# Mutations in a minibinder against an Aha1-like domain

The binder covered a largely β-stranded surface of the target, together with the loops along its edges. This surface mixed hydrophobic side chains with polar and charged ones. The target was an Activator of Hsp90 ATPase homologue 1/2-like C-terminal domain-containing protein, and the binder was a 93-residue miniprotein.

Target sequence: MSDTSIAVTRILDATPDAIFDVLSNPERHHEIDGSGTVVSDDHTDRVQAVGDVFRMNMSTEAMGDYQTDNHVIGFDQNKLIAWKTAPAGEEPPGWQWVWELNATDSSTTEVTLSYDWSAMDPKLAQKLGMPVISHDDLEASLKKLGATAGP

Starting binder sequence: DKEKFLEELKAEFKEELKKHKFSSYQEYKKEMEKIATEMIKAKLFEANDSYKIEEINIFVSSKEDYYTIYLTIGGKTFKLEIDKKKLEEALKQ

Backbone model:
Amino acid sequence: MSDTSIAVTRILDATPDAIFDVLSNPERHHEIDGSGTVVSDDHTDRVQAVGDVFRMNMSTEAMGDYQTDNHVIGFDQNKLIAWKTAPAGEEPPGWQWVWELNATDSSTTEVTLSYDWSAMDPKLAQKLGMPVISHDDLEASLKKLGATAGP
Amino acid sequence: DKEKFLEELKAEFKEELKKHKFSSYQEYKKEMEKIATEMIKAKLFEANDSYKIEEINIFVSSKEDYYTIYLTIGGKTFKLEIDKKKLEEALKQ
């Protein structure tokens, strides 16, 4: 675990296409959110390409209700999806999410989730209390993803 | 040949980074995506490649021992891994 990123890896009992189907569909992200902060999507479509933007409704005790815009920066069907997150209407301050999928056999997939804020202004990162999402929250998200995408 | 392209790209990217002096760690990370993008555009132009430049996207992730550069061309993503210690040693001079 580095000072500016967290990566968690888990082998899930689901195929890459089943997992990617959930990850590329923002309507389903609340089902797999281990942090408890994702409420719902805001009129999203399935992600299809780099450059897509999807808006999410979020809630925390500290900030109340707010929205984020997620700018897709990586997309490889059944292998990788990644985005930079920003408060809605603002430019991304420098934190990003990278999901990587590697089939391990016919029914299982190794999934790595990387949460990386290394591009953020250090003063802003300190103000926001980065990392806002813990290692345990990321592990919980992988477990939920496996339960959601699995048979 | 994708493997040969990737190895040549990795070597050229490392050499290009040595030419740049960064005033801070954050400037360094912010500019890596820009530098890699410009270098790849130039290489594809020289090769008269059929890929459109607008279809290329690059981003960098900082892992424990590596910087991983993700290159998307035509909806496929390739990885370049650059050892952090070796890169930082090369960039100090």

All structures and effects described here were computed, and none was confirmed by experiment. Each trial mutated the best design so far, called the working design, and was compared with it. Mutations always refer to binder residues.

## The binder's sheet and its neighbours

Trial 1 combined G75->N and T77->K, after which predicted binding was reduced. In strand 3, T77 had packed against target D76 and L80 and made a backbone hydrogen bond to D76, while G75, in the preceding loop, had only grazed target F75 and D76. The variant could not be placed reliably on the target. Losing a flexible glycine or a compact, strand-favouring threonine may have disturbed this edge, and both mutations were discarded.

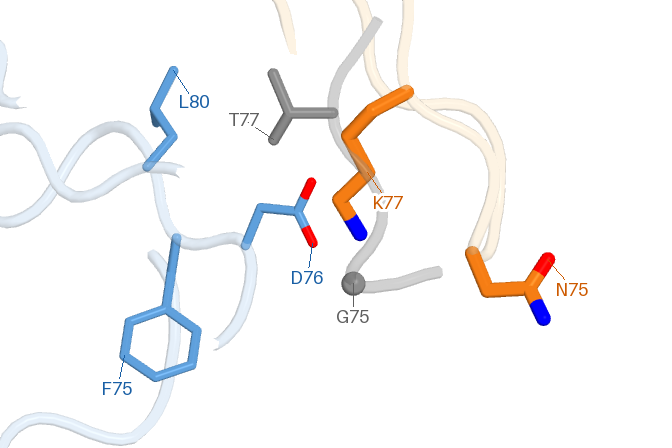
T77->K and G75->N near target F75, D76 and L80, with old side chains in gray, new ones in orange and target residues in blue. The close-ups each come from a single predicted structure, whose polar contacts are dashed; the text counts only contacts that most of the models share.

In trial 2, predicted binding strength for the Q26->V, N57->W variant was lower than for the working design. Q26, in helix 2, had hydrogen-bonded to the backbone of target A119 and M120 and rested against A119 and P122. N57, in strand 1, had lain against target V50 and hydrogen-bonded to the backbone of I73. Valine has no polar group, and tryptophan is far bulkier than asparagine, but the modelled complex was too uncertain to show which change mattered. Neither was kept.

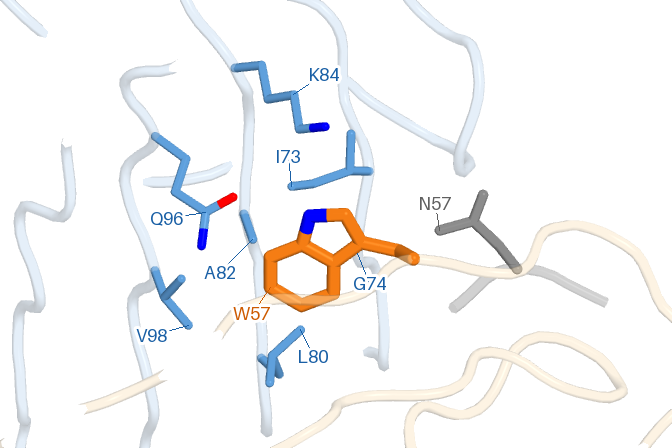
N57->W, overlaid on the earlier design's pose, near target I73, G74, A82, K84 and Q96.

Trial 3 made S61->R alone, which was expected to weaken the complex. The serine, in strand 1, had hydrogen-bonded to target D116. Arginine can in principle pair with aspartate, yet no dependable binding mode emerged. Its long, charged side chain may have been hard to accommodate there, and serine was retained.

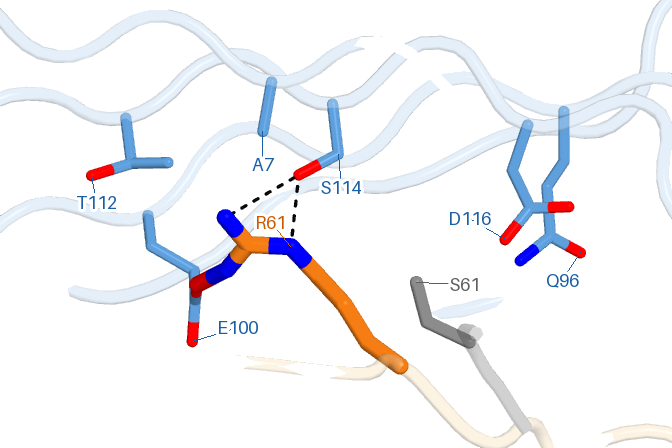
S61->R near target Q96, E100, S114 and D116.

For F59->W, in trial 4, the prediction was poorer binding. F59 projected from strand 1 onto a hydrophobic patch formed by target I73, G74, A82 and V98. With tryptophan, the binder's position became uncertain. Because this was the only mutation, the result suggested that the patch suited a phenyl ring better than the larger indole, and F59 stayed.

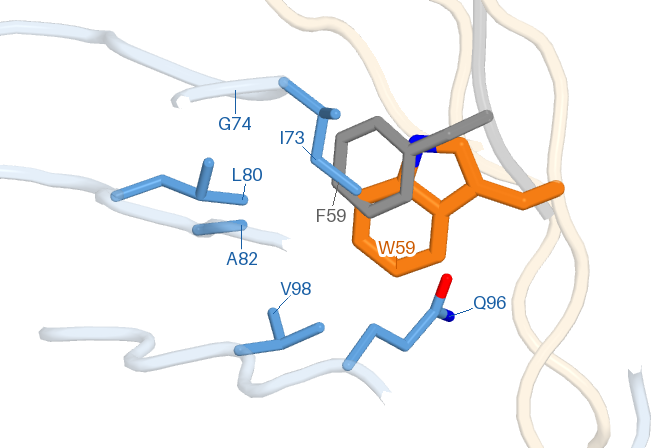
F59->W beside target I73, G74, L80, A82 and V98.

Trial 5 modified the binder through Q26->M, F59->W and K63->T, and its predicted affinity fell. Methionine could not reproduce the side-chain hydrogen bonding of Q26, and threonine could not form the salt bridge that K63, in the loop after strand 1, had made with target E100. No trustworthy complex was obtained, and the variant was dropped. Since F59->W had been unfavourable alone, little could be learned about the other two mutations.

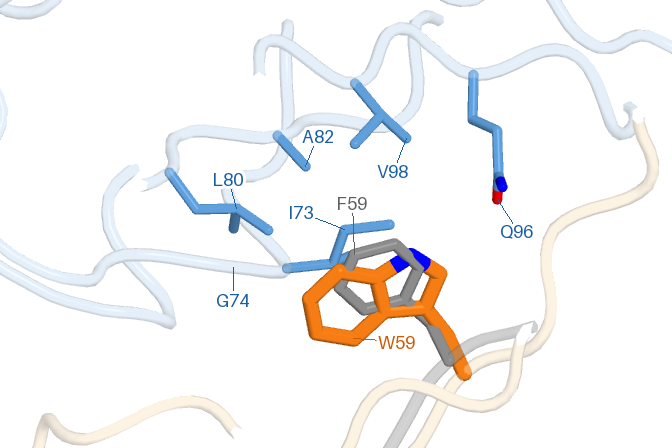
F59->W in the trial 5 variant, with target I73, A82, Q96 and V98.

The trial 6 variant, carrying E33->Q, F59->Y and Y70->H, probably bound worse, according to the prediction. E33, in helix 2, had no persistent contact. Y70, in strand 2, had packed against target L80, V98 and E100 and hydrogen-bonded to E100. The mutations shrank that ring and added a hydroxyl to the one on the hydrophobic patch. Either change might explain why the binder found no settled position, and none of the three was adopted.

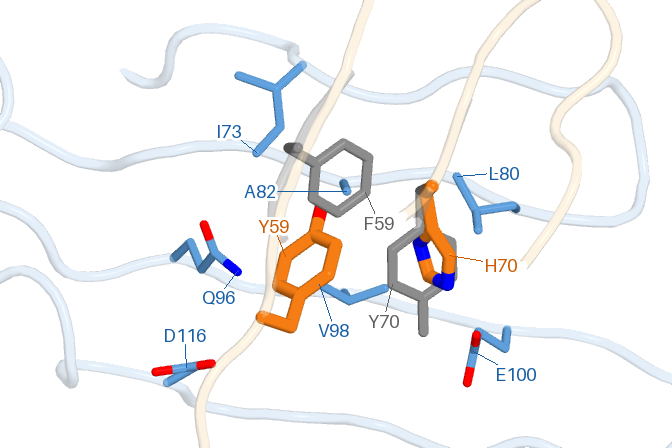
F59->Y and Y70->H, overlaid on the earlier design's pose, near target I73, L80, V98 and E100.

Following F59->R and K76->Q in trial 7, computed binding was reduced. K76, in strand 3, had only brushed target D76, whereas F59 had been well packed. The new contacts could not be determined. Replacing a nonpolar ring with a charged group over the hydrophobic patch seemed the likelier cause, and both mutations were rejected.

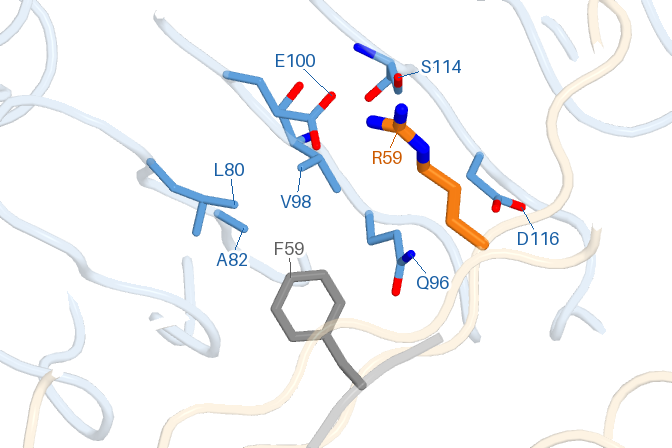
F59->R, overlaid on the earlier design's pose, near target L80, A82, V98 and E100.

In trial 8, predicted binding strength for S61->N seemed level with the working design. Asparagine can hydrogen-bond as serine does, but the variant's placement was too uncertain to tell whether the bond to target D116 survived. Together with S61->R, this suggested that the site tolerated a short, neutral side chain better than a long, charged one. The starting sequence remained the working design.

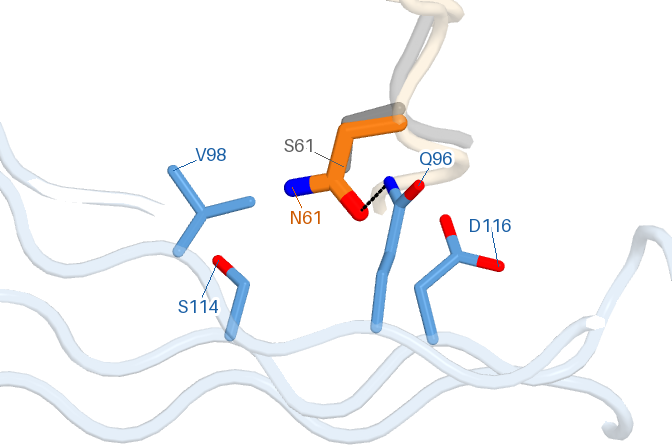
S61->N near target Q96, V98, S114 and D116.

## Helix 2 and the loop after strand 1

Trial 9 introduced Y25->K, which was expected to strengthen the complex greatly. Neither the tyrosine nor the lysine held a steady contact with the target from this position in helix 2. Elsewhere, the hydrogen bonds from Q26 to the target M120 backbone and from S61 to target D116 disappeared. The contacts therefore did not explain the gain. The variant became the working design.

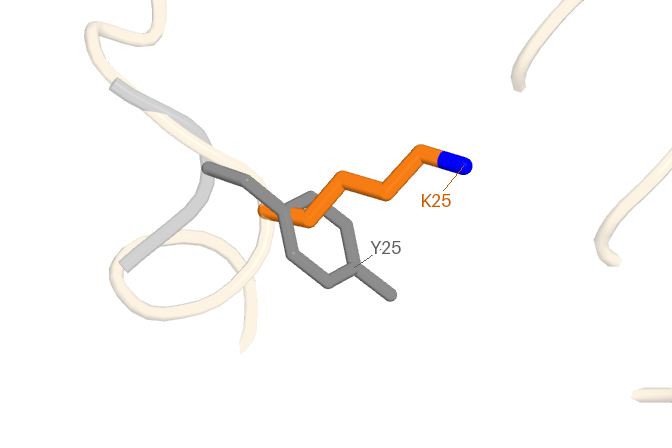
Y25->K, with no target residue close enough to be drawn.

For E64->K, Y70->K and K76->R, in trial 10, the prediction was much poorer binding. E64, in the loop after strand 1, had hydrogen-bonded to the backbone of target M1, and K76 had been marginal. Lysine at position 70 removed the aromatic ring that had covered target L80 and V98, which a possible attraction to E100 might not have offset. The variant had no reliable docked position, so this remained an inference, and it was set aside.

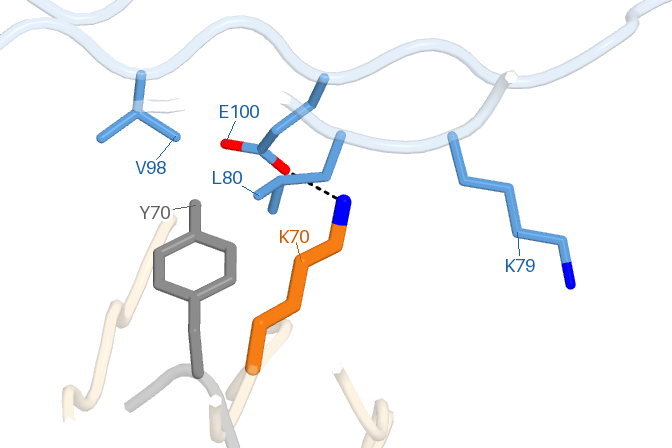
Y70->K near target K79, L80, V98 and E100.

Trial 11 modified the binder through K2->E, Q26->S and K63->Y, and its predicted affinity rose. Position 63 gave up its salt bridge with target E100, and the tyrosine packed against target A7 and S114, small residues that plausibly left room for a flat ring. Q26 had by then been resting against target P122, whereas S26 only skimmed S118, A119 and M120. Position 2, in helix 1, made no lasting contact before or after, and Y70 lost its packing on target V98. The tyrosine at 63 offered the most visible explanation, though it was not tested alone. All three mutations were carried forward.

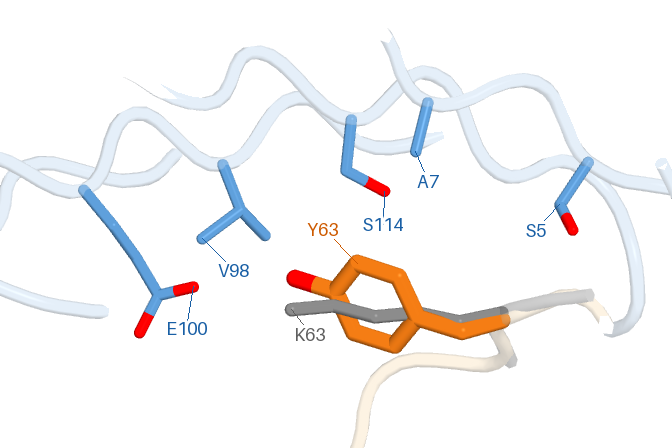
K63->Y with target S5, A7, E100 and S114.

The trial 12 variant, carrying K29->V and S62->E, probably bound better, as modelled. K29, in helix 2, had hydrogen-bonded to target Q96, formed a salt bridge with D116 and touched A119. Valine traded the polar interactions for close packing on S118 and A119. S62, in strand 1, had made backbone hydrogen bonds to target S5 and D116. Glutamate kept these, added hydrogen bonds to S2, T4 and S5, and packed against S2 and S118. This hydroxyl-rich corner appeared to suit a carboxylate, despite the like charge of target D116 nearby.

Other contacts shifted too. K25 now hydrogen-bonded to target T4, K30 touched target A119, and E33 formed a salt bridge with target K84, while F59 lost packing on target G74 and L80, and Y70 on target E100. The two mutations entered the working design together, their separate contributions unknown.

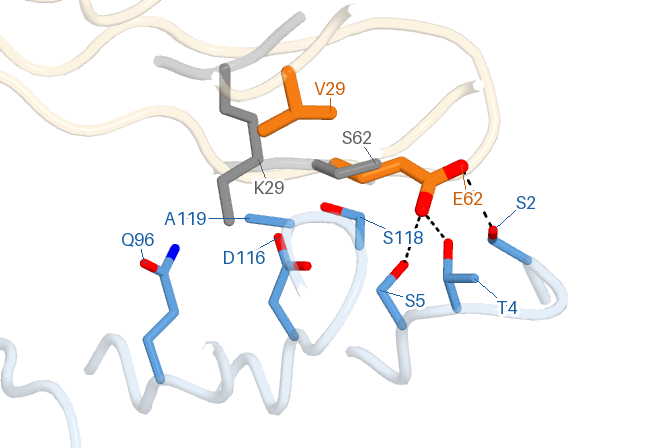
S62->E and K29->V with target S2, T4, S5, D116, S118 and A119.

## The hydrophobic patch and its polar borders

Following F59->Y and K84->Q in trial 13, predicted binding was sharply reduced. Binder K84, in helix 3, had made only slight contact with target S2, while F59 had sat on target I73, A82 and V98. The variant could not be positioned with confidence and was discarded. As with tryptophan and arginine, a larger, more polar side chain at 59 may have fitted the patch poorly, although tyrosine was never tested alone.

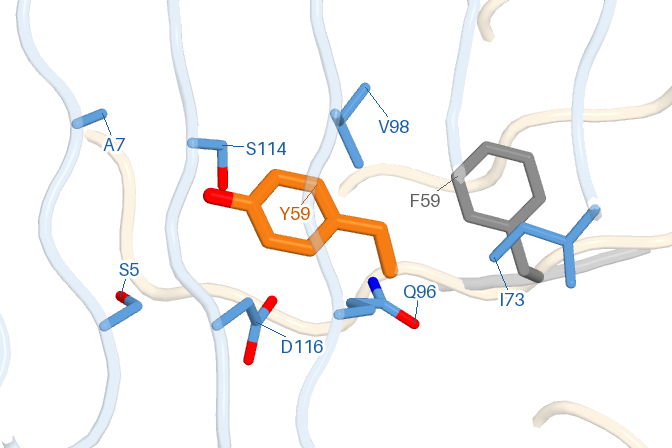
F59->Y, overlaid on the earlier design's pose, near target I73, Q96, V98 and D116.

In trial 14, predicted binding strength for the K25->L, E62->I variant was far lower than for the working design. Leucine lost the lysine's hydrogen bond to target T4 and only grazed T4 and S118. Isoleucine preserved the backbone bonds to target S5 and D116 and the packing on S118, but lost the side-chain bonds to S2, T4 and S5. S61 switched its hydrogen bond from target Q96 to D116. Y70 regained packing on target E100, binder K79 lost it, and Y63 came away from target S114. The target's N-terminal hydroxyls seemed to prefer polar partners, and neither mutation was kept.

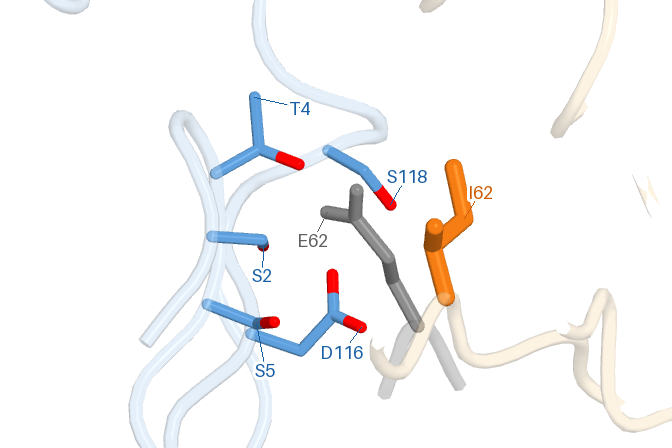
E62->I with target S2, T4, S5, D116 and S118.

Trial 15 paired F13->V with T72->N, a combination expected to strengthen the complex. T72, in strand 2, had been in loose contact with target V50, G74 and F75. Asparagine hydrogen-bonded to the backbone of F75, and F59 recovered its packing on target G74. The amide may have anchored this border of the patch. Position 13, in helix 1, had no steady target contact in either form, but an indirect effect could not be excluded. Both mutations were carried forward.

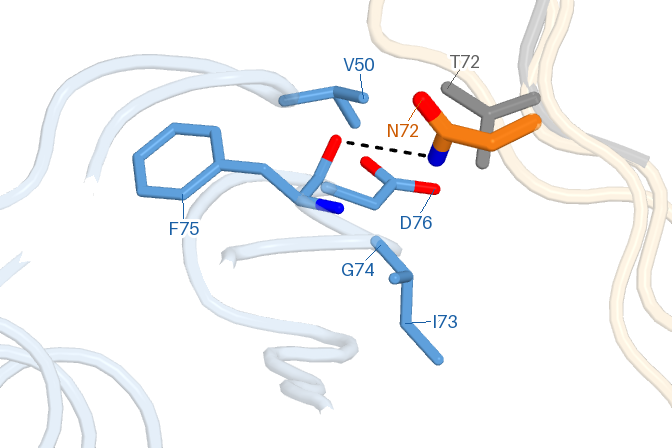
T72->N with target V50, I73, G74, F75 and D76.

For K25->G, N57->Q and E64->I, in trial 16, the prediction was much poorer binding. Glycine, which also tends to destabilise helices, removed the hydrogen bonds of K25 to target S2 and T4. The longer glutamine at 57 packed against target V50 and I73 but lacked asparagine's bond to the I73 backbone. Position 64 lost its faint contact with target M1. E62 also let go of target S2, and F59 of target G74. These losses apparently outweighed a new hydrogen bond from Y63 to target S114 and added packing by Y70 and T77. The working design stood.

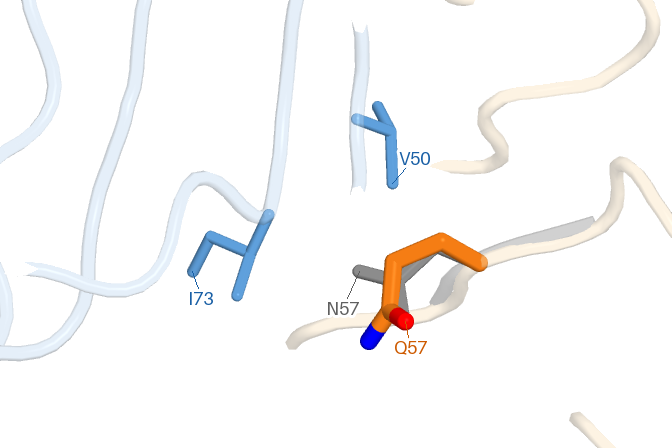
N57->Q with target V50 and I73.

## The interface as a whole

The best design was that of trial 15, which carried K2->E, F13->V, Y25->K, Q26->S, K29->V, S62->E, K63->Y and T72->N. It was predicted to bind far better than the starting design, and its interface was modelled with confidence.

Final binder sequence: DEEKFLEELKAEVKEELKKHKFSSKSEYVKEMEKIATEMIKAKLFEANDSYKIEEINIFVSEYEDYYTIYLNIGGKTFKLEIDKKKLEEALKQ

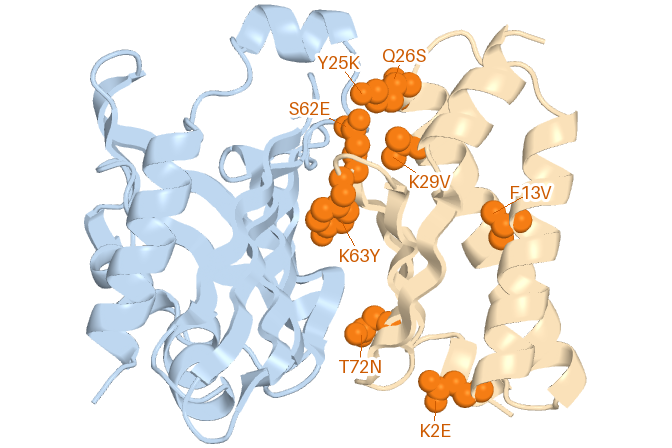
The whole final complex, with the target in pale blue, the binder in pale orange and side chains that differ from the start as orange spheres.

The predictions favoured phenylalanine at binder position 59, on target I73, G74, A82 and V98. Beside it, they favoured short amides at 57 and 72 that reached the backbone of target I73 and F75. Strand 1 was held by backbone bonds from V60 to target Q96 and from E62 to target S5 and D116, with a small polar residue at 61. The target's S2, T4 and S5 were best met by hydrogen-bonding side chains, lysine at 25 and glutamate at 62, while compact residues at 26 and 29 lay against the S118–A119 loop. Tyrosine at 63 covered target A7 and S114, and tyrosine at 70 packed on target L80 and bonded to E100. In strand 3, T77 held target D76, and binder K79 formed a salt bridge with target E100.

The predictions disfavoured tryptophan at 59 and arginine at 61, each tested alone. With less certainty, because the mutations came in groups, they also disfavoured tyrosine or arginine at 59, larger residues at 57, replacing the tyrosine at 70, and nonpolar residues at 25 and 62.